# Design review: an antibody Fv against 5-carboxymethyl-2-hydroxymuconate Delta-isomerase

The target was 5-carboxymethyl-2-hydroxymuconate Delta-isomerase from Gammaproteobacteria.

Target sequence: MPHFVIDCAQEVLEGRDQQAVLRALHQAALASGLFNEAAIKVRINSYATYLAGGSQDPFIHLFAHILDGRTADQRAELSKLMVAELTRLFPEVPKIAANVYEMSRQDYVSRQMLESGDGH

Starting Fv, numbered sequentially along each chain: VH: QVQLVQSGAEVKKPGSSVKVSCKASGYTFANYFTSWVRQAPGQGLEYLGIILLKRNRINYNEKFKGRVTITADKSTSTAYMELSSLRSEDTAVYYCARGTGGTSGPPIYNDVWGQGTMVTVSS VL: DVVMTQSPLSLPVTLGQPASISCRSSQSLPPVLLSKLLYWFQQRPGQSPRRLIYEGSNRDSGVPDRFSGSGSGTDFTLKISRVEAEDVGVYYCMQAYPGRLTFGQGTKLEIK

Modelled complex:
Amino acid sequence: MPHFVIDCAQEVLEGRDQQAVLRALHQAALASGLFNEAAIKVRINSYATYLAGGSQDPFIHLFAHILDGRTADQRAELSKLMVAELTRLFPEVPKIAANVYEMSRQDYVSRQMLESGDGH
Amino acid sequence: QVQLVQSGAEVKKPGSSVKVSCKASGYTFANYFTSWVRQAPGQGLEYLGIILLKRNRINYNEKFKGRVTITADKSTSTAYMELSSLRSEDTAVYYCARGTGGTSGPPIYNDVWGQGTMVTVSS
Amino acid sequence: DVVMTQSPLSLPVTLGQPASISCRSSQSLPPVLLSKLLYWFQQRPGQSPRRLIYEGSNRDSGVPDRFSGSGSGTDFTLKISRVEAEDVGVYYCMQAYPGRLTFGQGTKLEIK
């Protein structure tokens, strides 16, 4: 159920093994202790055309979409962990940030929920 | 063979500057990080700064910000550290070290070190 | 400001006996990440530092298996299972948080 969506300048990924980057971010998300591993999804969107603070300096932003029910402290620690891991992976990129959005359990449904008959 | 070879020992007067060179060989210099660390006689290791060569990003230890200038010349595979307004307490061995560029994972720091450059500051 | 605190600062050891060096990080990052940031270096007398352990527990190529690194929370340990004469020197922990490398004070290992 958690989705970690990374938007970045495409030059950030130059010369990188993108699957290795995704695996590192997956492991950081798992290490938070908030999620079942099988539910974690991580993906990257890269942009050829962008401005960041009025310039073409590289940036990375991570959007985490998680089910509601976590505390504000848990969400803050998740953002800190993900930014710290991105900073460790990309020490050359000064503009790195993340935020957490909550998804309502009321309107979240997966195929697995329908097949199990619980209707969530 | 991966190697970092530094410039020779220097004796300097207080108030002057020193520029230490660190020539890399055996690897693609532009894909790696170069850090600078010093060690005063009988003392521990002290970080000065790092140059992240991919985008020429430089991070300095704030203790030395304003006195340390770190540069690199990719065409000669050479990193430089210049320390200005020298004082007697700047007497130390100055080391360069590389960090890997992190193609398949995060950077991994200081796997290869230069031989060190003794800088003596005395009147 | 991150502080790396080593203990002990002086470590006399009998040849063939184990040795243990502690390092504590003052960093406020989540502990699971701190283990990925930790490095150990050996400096033999008159030599440049040599990396022993990277990212908490990974031994560098050519480092004897009597050296091991471990950690829990903000506390990290370098162990030498059986001290040899060539192990004399100063050992440093280092935290590699991007844009800053922070060293511990060093632990001088000597043979009794």
């Amino acid at each position: 159920m958690p989705h970690f969506v990374i938007d970045c300048a495409q030059e950030v990924l130059e010369g990188r093994d993108q699957q290795a980057v995704l695996r590192a971010l997956h492991q950081a998300a798992l290490a938070s202790g908030l999620f079942n591993e099988a539910a974690i999804k991580v993906r990257i969107n890269s942009y050829a055309t962008y401005l960041a603070g009025g310039s073409q300096d590289p940036f990375i932003h991570l959007f985490a979409h998680i089910l509601d029910g976590r505390t504000a402290d848990q969400r803050a620690e998740l953002s800190k962990l993900m930014v710290a891991e991105l900073t460790r992976l990309f020490p050359e990129v000064p503009k790195i940030a993340a935020n957490v959005y909550e998804m309502s359990r009321q309107d979240y449904v997966s195929r697995q929920m329908l097949e199990s008959g619980d209707g969530h | 063979q991966v190697q970092l070879v530094q410039s020779g020992a220097e004796v300097k007067k207080p108030g002057s500057s020193v520029k230490v060179s660190c020539k890399a060989s055996g690897y693609t210099f532009a894909n790696y990080f170069t850090s600078w660390v010093r060690q005063a006689p009988g003392q521990g290791l002290e970080y000065l700064g790092i140059i992240l060569l991919k985008r020429n990003r430089i991070n300095y230890n704030e203790k030395f910000k304003g006195r340390v200038t770190i540069t690199a010349d990719k065409s000669t595979s050479t990193a430089y550290m210049e320390l200005s307004s020298l004082r007697s307490e700047d007497t130390a061995v100055y080391y360069c070290a590389r960090g890997t560029g992190g193609t398949s994972g995060p950077p991994i720091y200081n796997d290869v070190w230069g031989q060190g450059t003794m800088v003596t500051v005395s009147s | 400001d991150v502080v790396m605190t080593q203990s002990p600062l002086s470590l006399p050891v009998t040849l063939g006996q184990p040795a243990s060096i502690s390092c504590r990080s003052s960093q406020s990052l989540p502990p699971v990440l701190l283990s990925k940031l930790l490095y150990w270096f050996q400096q033999r007398p008159g030599q440049s530092p040599r990396r022993l352990i990277y990212e908490g527990s990974n031994r560098d190529s050519g480092v004897p298996d009597r050296f091991s690194g471990s950690g829990s929370g903000t506390d990290f340990t370098l162990k030498i299972s059986r001290v040899e004469a060539e192990d004399v020197g100063v050992y440093y922990c280092m935290q590699a948080y991007p844009g800053r490398l922070t060293f511990g004070q060093g632990t001088k290992l000597e043979i009794k």

All structures and binding outcomes here were computed predictions, not measurements.

## CDR-H3 and CDR-L1

Step 1 tried heavy S104F, at a CDR-H3 serine that only grazed target D17 and A20. Predicted binding after the substitution was reduced, and the starting sequence remained the working design. The variant could not be placed reliably on the target. A phenyl ring may have been too bulky for this part of the loop.

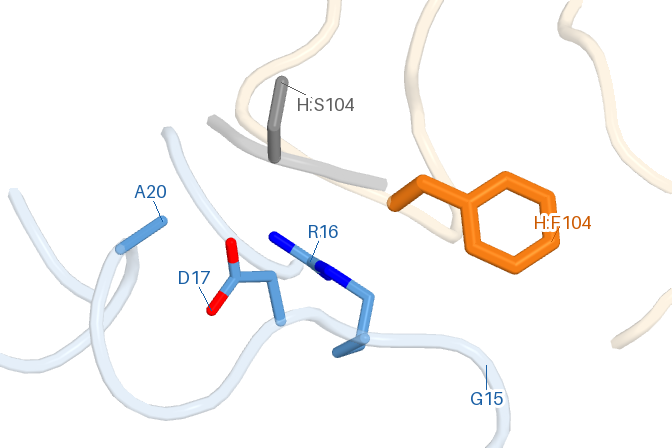
Heavy S104F laid onto the earlier design's pose near target G15, R16, D17 and A20, with the old side chain gray, the new one orange and target residues blue. Each close-up shows one of several predicted models, with close polar atoms joined by dashes; the text goes by what most predictions agree on, which may be fewer bonds.

Step 2 combined heavy Y109P/light V32F. The tyrosine had brushed target P91, and the valine had rested against target A31. With this pair, the target was expected to be held far more weakly, so neither substitution was kept. No dependable binding geometry emerged. Proline could have distorted CDR-H3, or phenylalanine could have crowded the helix at target A31, but the two effects were not separated.

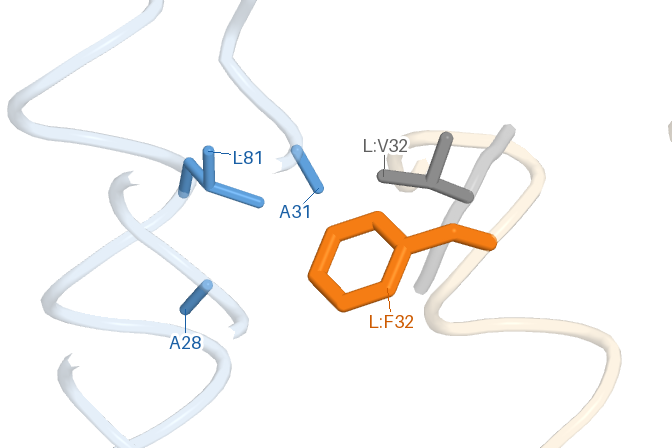
Light V32F with target A28, A31 and L81.

Step 3 made light L29E, at a CDR-L1 leucine in marginal contact with target K80 and A84. In the prediction it underperformed the working design by a wide margin and was dropped. Its position on the target was uncertain. Since the leucine had touched so little, it may have mattered as a hydrophobic support for the loop, a role that a charged glutamate would fill poorly.

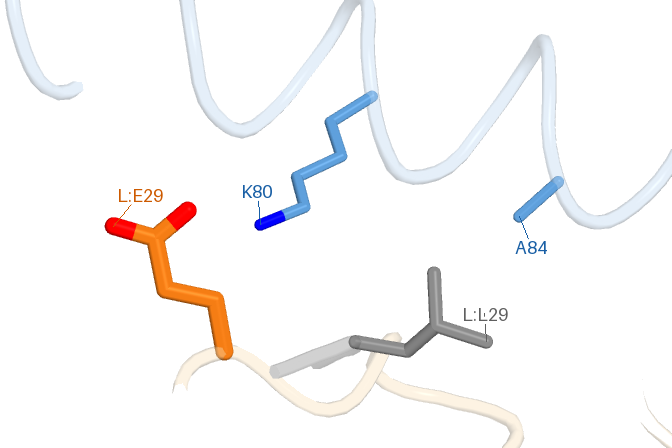
Light L29E superimposed on the earlier design's pose, with target K80 and A84.

## Contacts around target T87 to E92

Step 4 introduced heavy R57F in CDR-H2, where the arginine had lain against target E92 and P94. The substitution produced tighter predicted binding and entered the working design. The phenylalanine packed against target P91 and E92. Elsewhere, heavy R55 gained a hydrogen bond to the backbone of target E14, while the backbone of heavy G105 lost one to target R16. The arginine had formed no salt bridge with the nearby glutamate, and an aromatic face probably suited the nonpolar proline ring better.

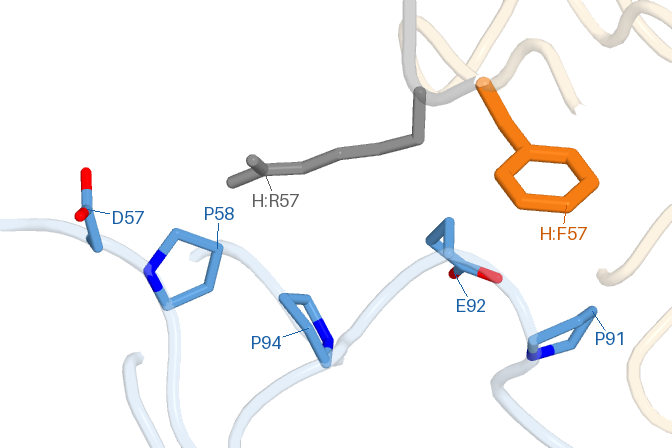
Heavy R57F with target D57, P58, P91, E92 and P94.

Step 5 paired light L37I/P98A. The CDR-L1 leucine had packed against target R88, and the CDR-L3 proline against target T87. The pair was a computed improvement on the working design, and both substitutions were carried forward. The isoleucine kept the contact with target R88, while the alanine only skimmed target T87 and P91. These contacts did not explain the gain. A better fit of the branched side chain or a less constrained CDR-L3 was possible, but neither substitution could be credited alone.

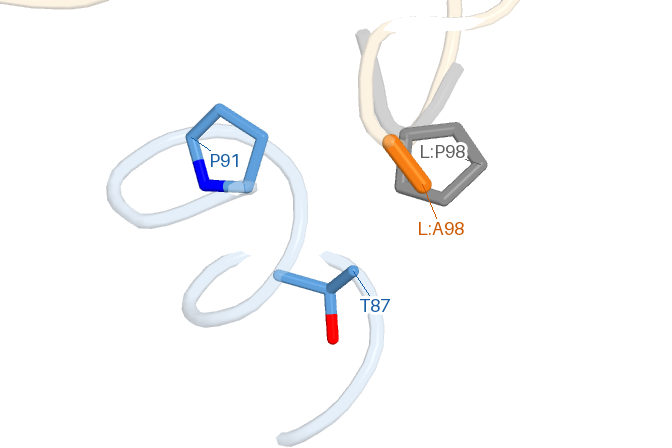
Light P98A with target T87 and P91.

Step 6 made light A98L, enlarging the alanine that sat at the edge of target T87 and P91. According to the model, this likely diminished binding, and the alanine stayed. The leucine did pack against target T87, so closer contact there was not enough. Its bulk may have disturbed the seating of the neighbouring loops.

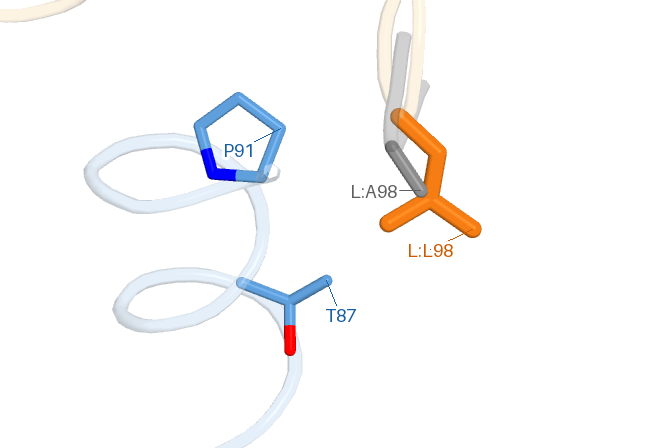
Light A98L with target T87 and P91.

Step 7 removed two tyrosine hydroxyls through heavy Y109F/light Y97F. Heavy Y109 had lightly touched target P91. Light Y97 had hydrogen-bonded to the backbone of target A84 and packed against target A84, T87 and R88. Predicted binding afterwards was essentially unchanged, and the working design kept both tyrosines. Heavy F109 made no consistent target contact, while light F97 retained packing with target A84 and T87. Heavy F33 gained contact with target P91, and heavy G105 recovered its backbone hydrogen bond to target R16. Either the hydroxyls contributed little or these gains offset their loss.

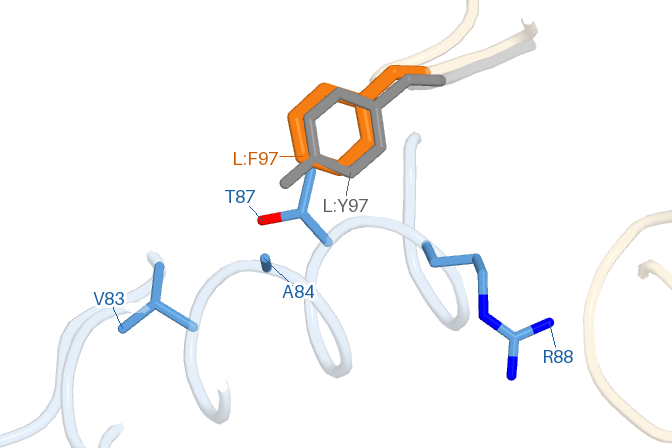
Light Y97F with target V83, A84, T87 and R88.

Step 8 tried heavy R55Y. This CDR-H2 arginine had hydrogen-bonded to the backbone of target E14 and lain against target E92 and R16, despite sharing the latter's positive charge. With tyrosine there, the target was expected to be held more weakly, so the arginine was retained. The tyrosine preserved the hydrogen bond and the packing with target E92 but no longer packed against target R16, to which heavy G105 regained a backbone hydrogen bond. Attraction to the nearby target glutamates probably made the positive charge worth more than any repulsion cost.

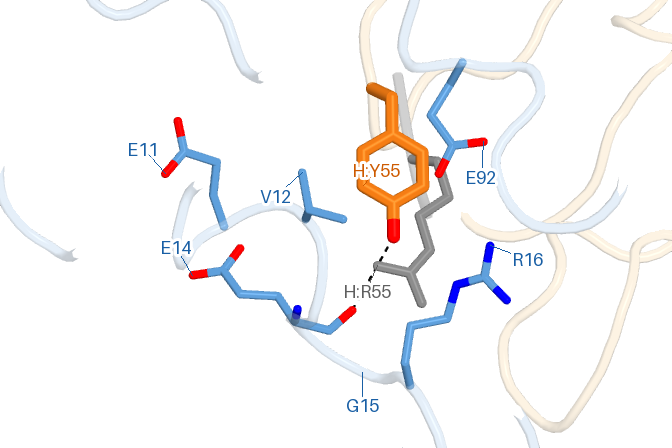
Heavy R55Y with target E11, V12, E14, G15, R16 and E92.

## The light chain along the target helix from K80 to L89

Step 9 made light L33I, at a CDR-L1 leucine that had packed against target A84. The variant outperformed the working design in the prediction and replaced it. The isoleucine reached target L81 and E85 as well as A84. The two side chains are the same size, so the gain probably came from shape, with branching nearer the backbone spreading the contact along the helix.

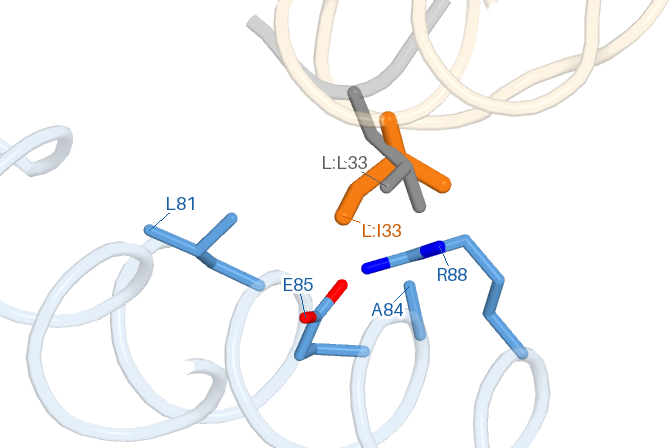
Light L33I with target L81, A84, E85 and R88.

Step 10 tested light Y97F alone. By then the tyrosine packed against target A84 and T87 without its earlier hydrogen bond. The substitution left computed binding about the same and was not adopted. Phenylalanine made the same contacts, which suggested, in line with step 7, that the hydroxyl added little to the ring's packing.

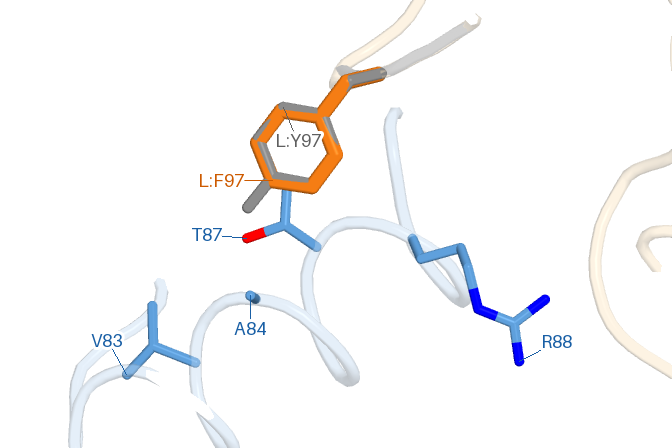
Light Y97F beside target V83, A84, T87 and R88.

Step 11 introduced light K36F. The lysine had formed a salt bridge with target E85 while lying against the like-charged target R88. The result was a predicted regression from the working design, and the lysine stayed. Phenylalanine still packed against target R88 but could not pair with the glutamate. Losing that salt bridge seemed to outweigh any relief from repulsion.

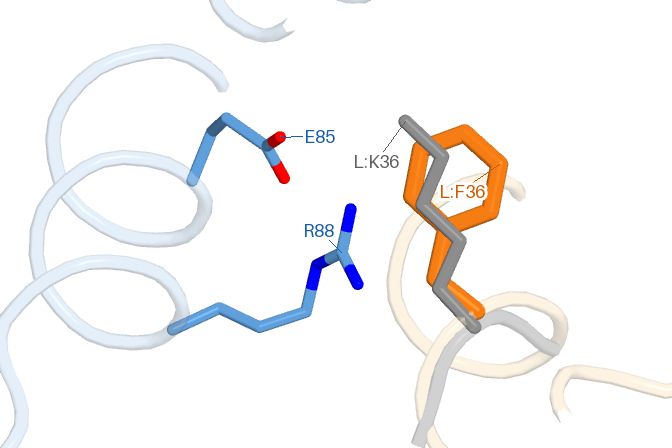
Light K36F with target E85 and R88.

## CDR-H3 between target R16 and L89

Step 12 made heavy T103S, at a threonine whose backbone hydrogen-bonded to the backbone of target D17. By the model's account this likely had little effect on binding, and the threonine was kept. Serine formed the same bond, so the threonine methyl group appeared dispensable for this main-chain contact.

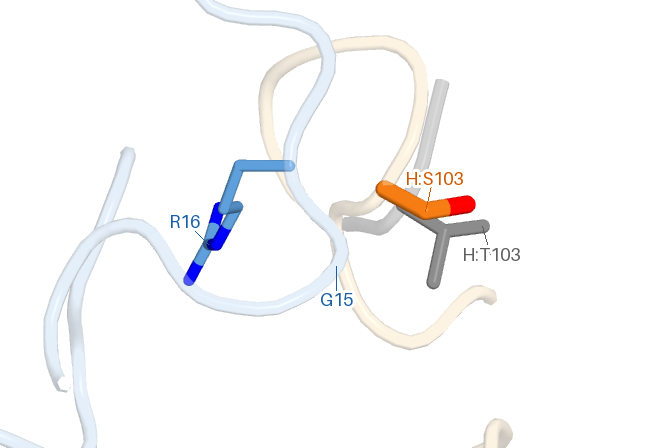
Heavy T103S with target G15 and R16.

Step 13 combined heavy G105E/light A98D. The glycine had made only glancing contact with target R16 and A20, as had the alanine with target T87 and P91. Modelled binding fell, and the pair was set aside. The glutamate formed a salt bridge with target R16 and packed against target R16, A20 and V21, while the aspartate remained as peripheral as the alanine. However, heavy T103 lost its backbone bond to target D17. The glutamate may have shifted CDR-H3, or the aspartate may have been poorly tolerated beside uncharged residues.

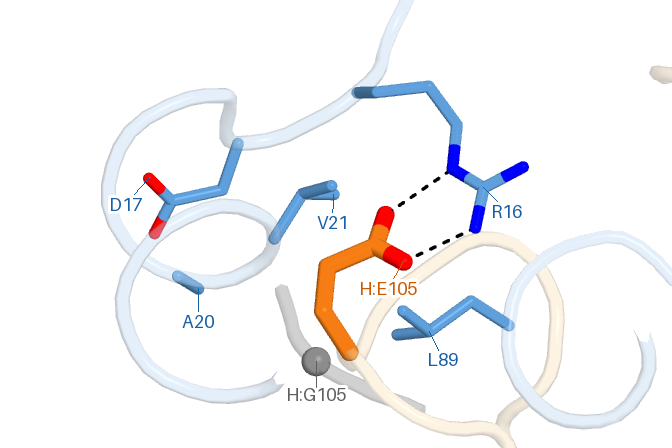
Heavy G105E with target R16, D17, A20, V21 and L89.

Step 14 tried heavy S104G/light I37L. The serine had grazed target D17 and A20, and the isoleucine had rested on target R88. With these substitutions the target was predicted to be held more weakly, and the working design stood. The glycine made backbone hydrogen bonds with the backbones of target G15 and D17, and the restored leucine still met target R88, so the contacts did not account for the loss. Added loop flexibility or a poorer leucine fit could have been responsible. The latter would agree with step 5, but light position 37 was never varied alone.

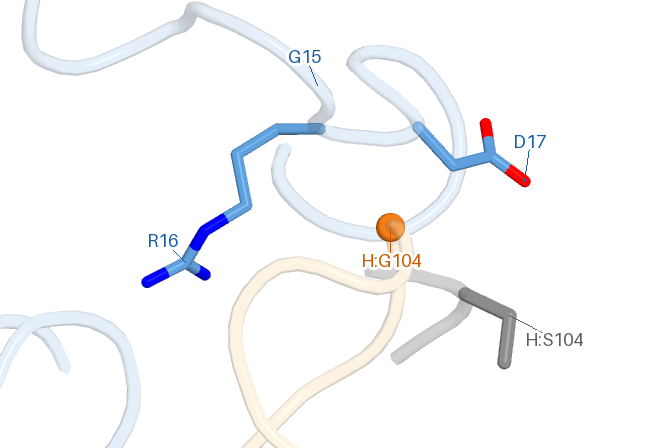
Heavy S104G with target G15, R16 and D17.

Step 15 made heavy P106T, at a proline that had packed against target R88. The variant underperformed the working design in the prediction and was not kept. The threonine lay against target L89 instead. Heavy G105 gained a backbone hydrogen bond to target R16, while heavy T103 lost its bond to target D17. The rigid proline had probably helped hold CDR-H3 in a shape that supported the latter bond.

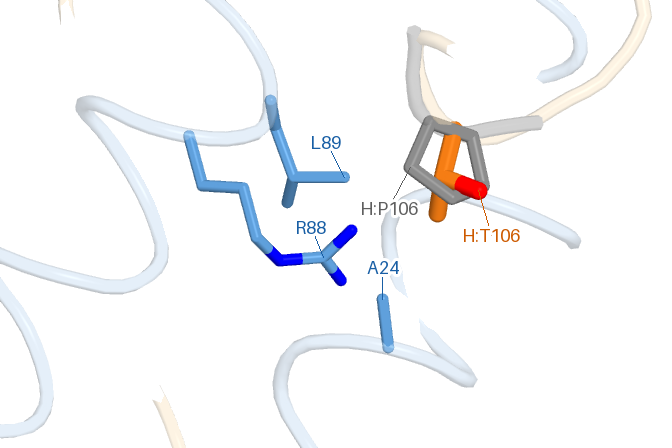
Heavy P106T with target A24, R88 and L89.

## The interface as a whole

The best design overall carried heavy R57F and light L33I/L37I/P98A. It was predicted to bind far better than the start, and its interface was modelled with confidence.

Final sequence: VH: QVQLVQSGAEVKKPGSSVKVSCKASGYTFANYFTSWVRQAPGQGLEYLGIILLKRNFINYNEKFKGRVTITADKSTSTAYMELSSLRSEDTAVYYCARGTGGTSGPPIYNDVWGQGTMVTVSS VL: DVVMTQSPLSLPVTLGQPASISCRSSQSLPPVILSKILYWFQQRPGQSPRRLIYEGSNRDSGVPDRFSGSGSGTDFTLKISRVEAEDVGVYYCMQAYAGRLTFGQGTKLEIK

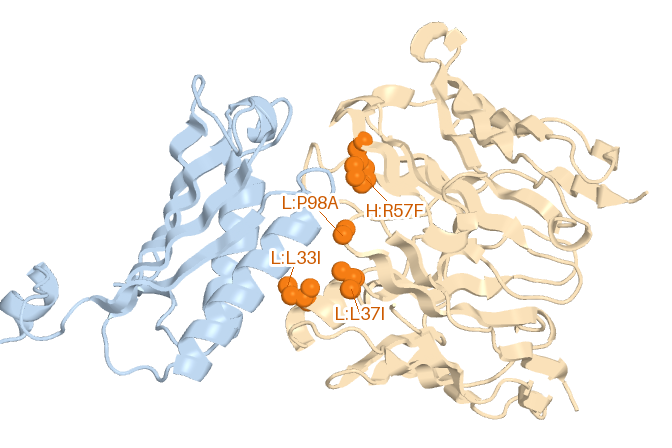
The whole final complex, with the target pale blue, the binder pale orange and side chains that differ from the start as orange spheres.

Along the target helix from K80 to L89, the predictions favored nonpolar packing flanked by complementary charges. Isoleucine was preferred to leucine at light 33, and either tyrosine or phenylalanine served at light 97. Light P30 and I37 added packing on this helix, with light V32 on target A31. Light K36 paired with target E85, and light E55, which was never varied, paired with target R88.

At the target loops, the predictions favored phenylalanine at heavy 57 against target P91 and E92. They also favored arginine at heavy 55, which in the final model bonded to the backbone of target E14 and formed a salt bridge with target E92. CDR-H3 held target R16 and D17 through the backbones of heavy G102 and T103, with serine equally acceptable at 103. Heavy P106 and P107 covered target R88, L89 and P91.

The predictions argued against bulky residues at heavy 104 or light 98, glutamate at light 29, trading the charge of heavy R55 or light K36 for a ring, and replacing heavy P106 with threonine. Heavy Y109P/light V32F, heavy G105E/light A98D and heavy S104G/light I37L were disfavored as pairs, with individual responsibility unresolved. Overall, they favored close-fitting side chains that preserved the existing salt bridges and the backbone bond to target D17.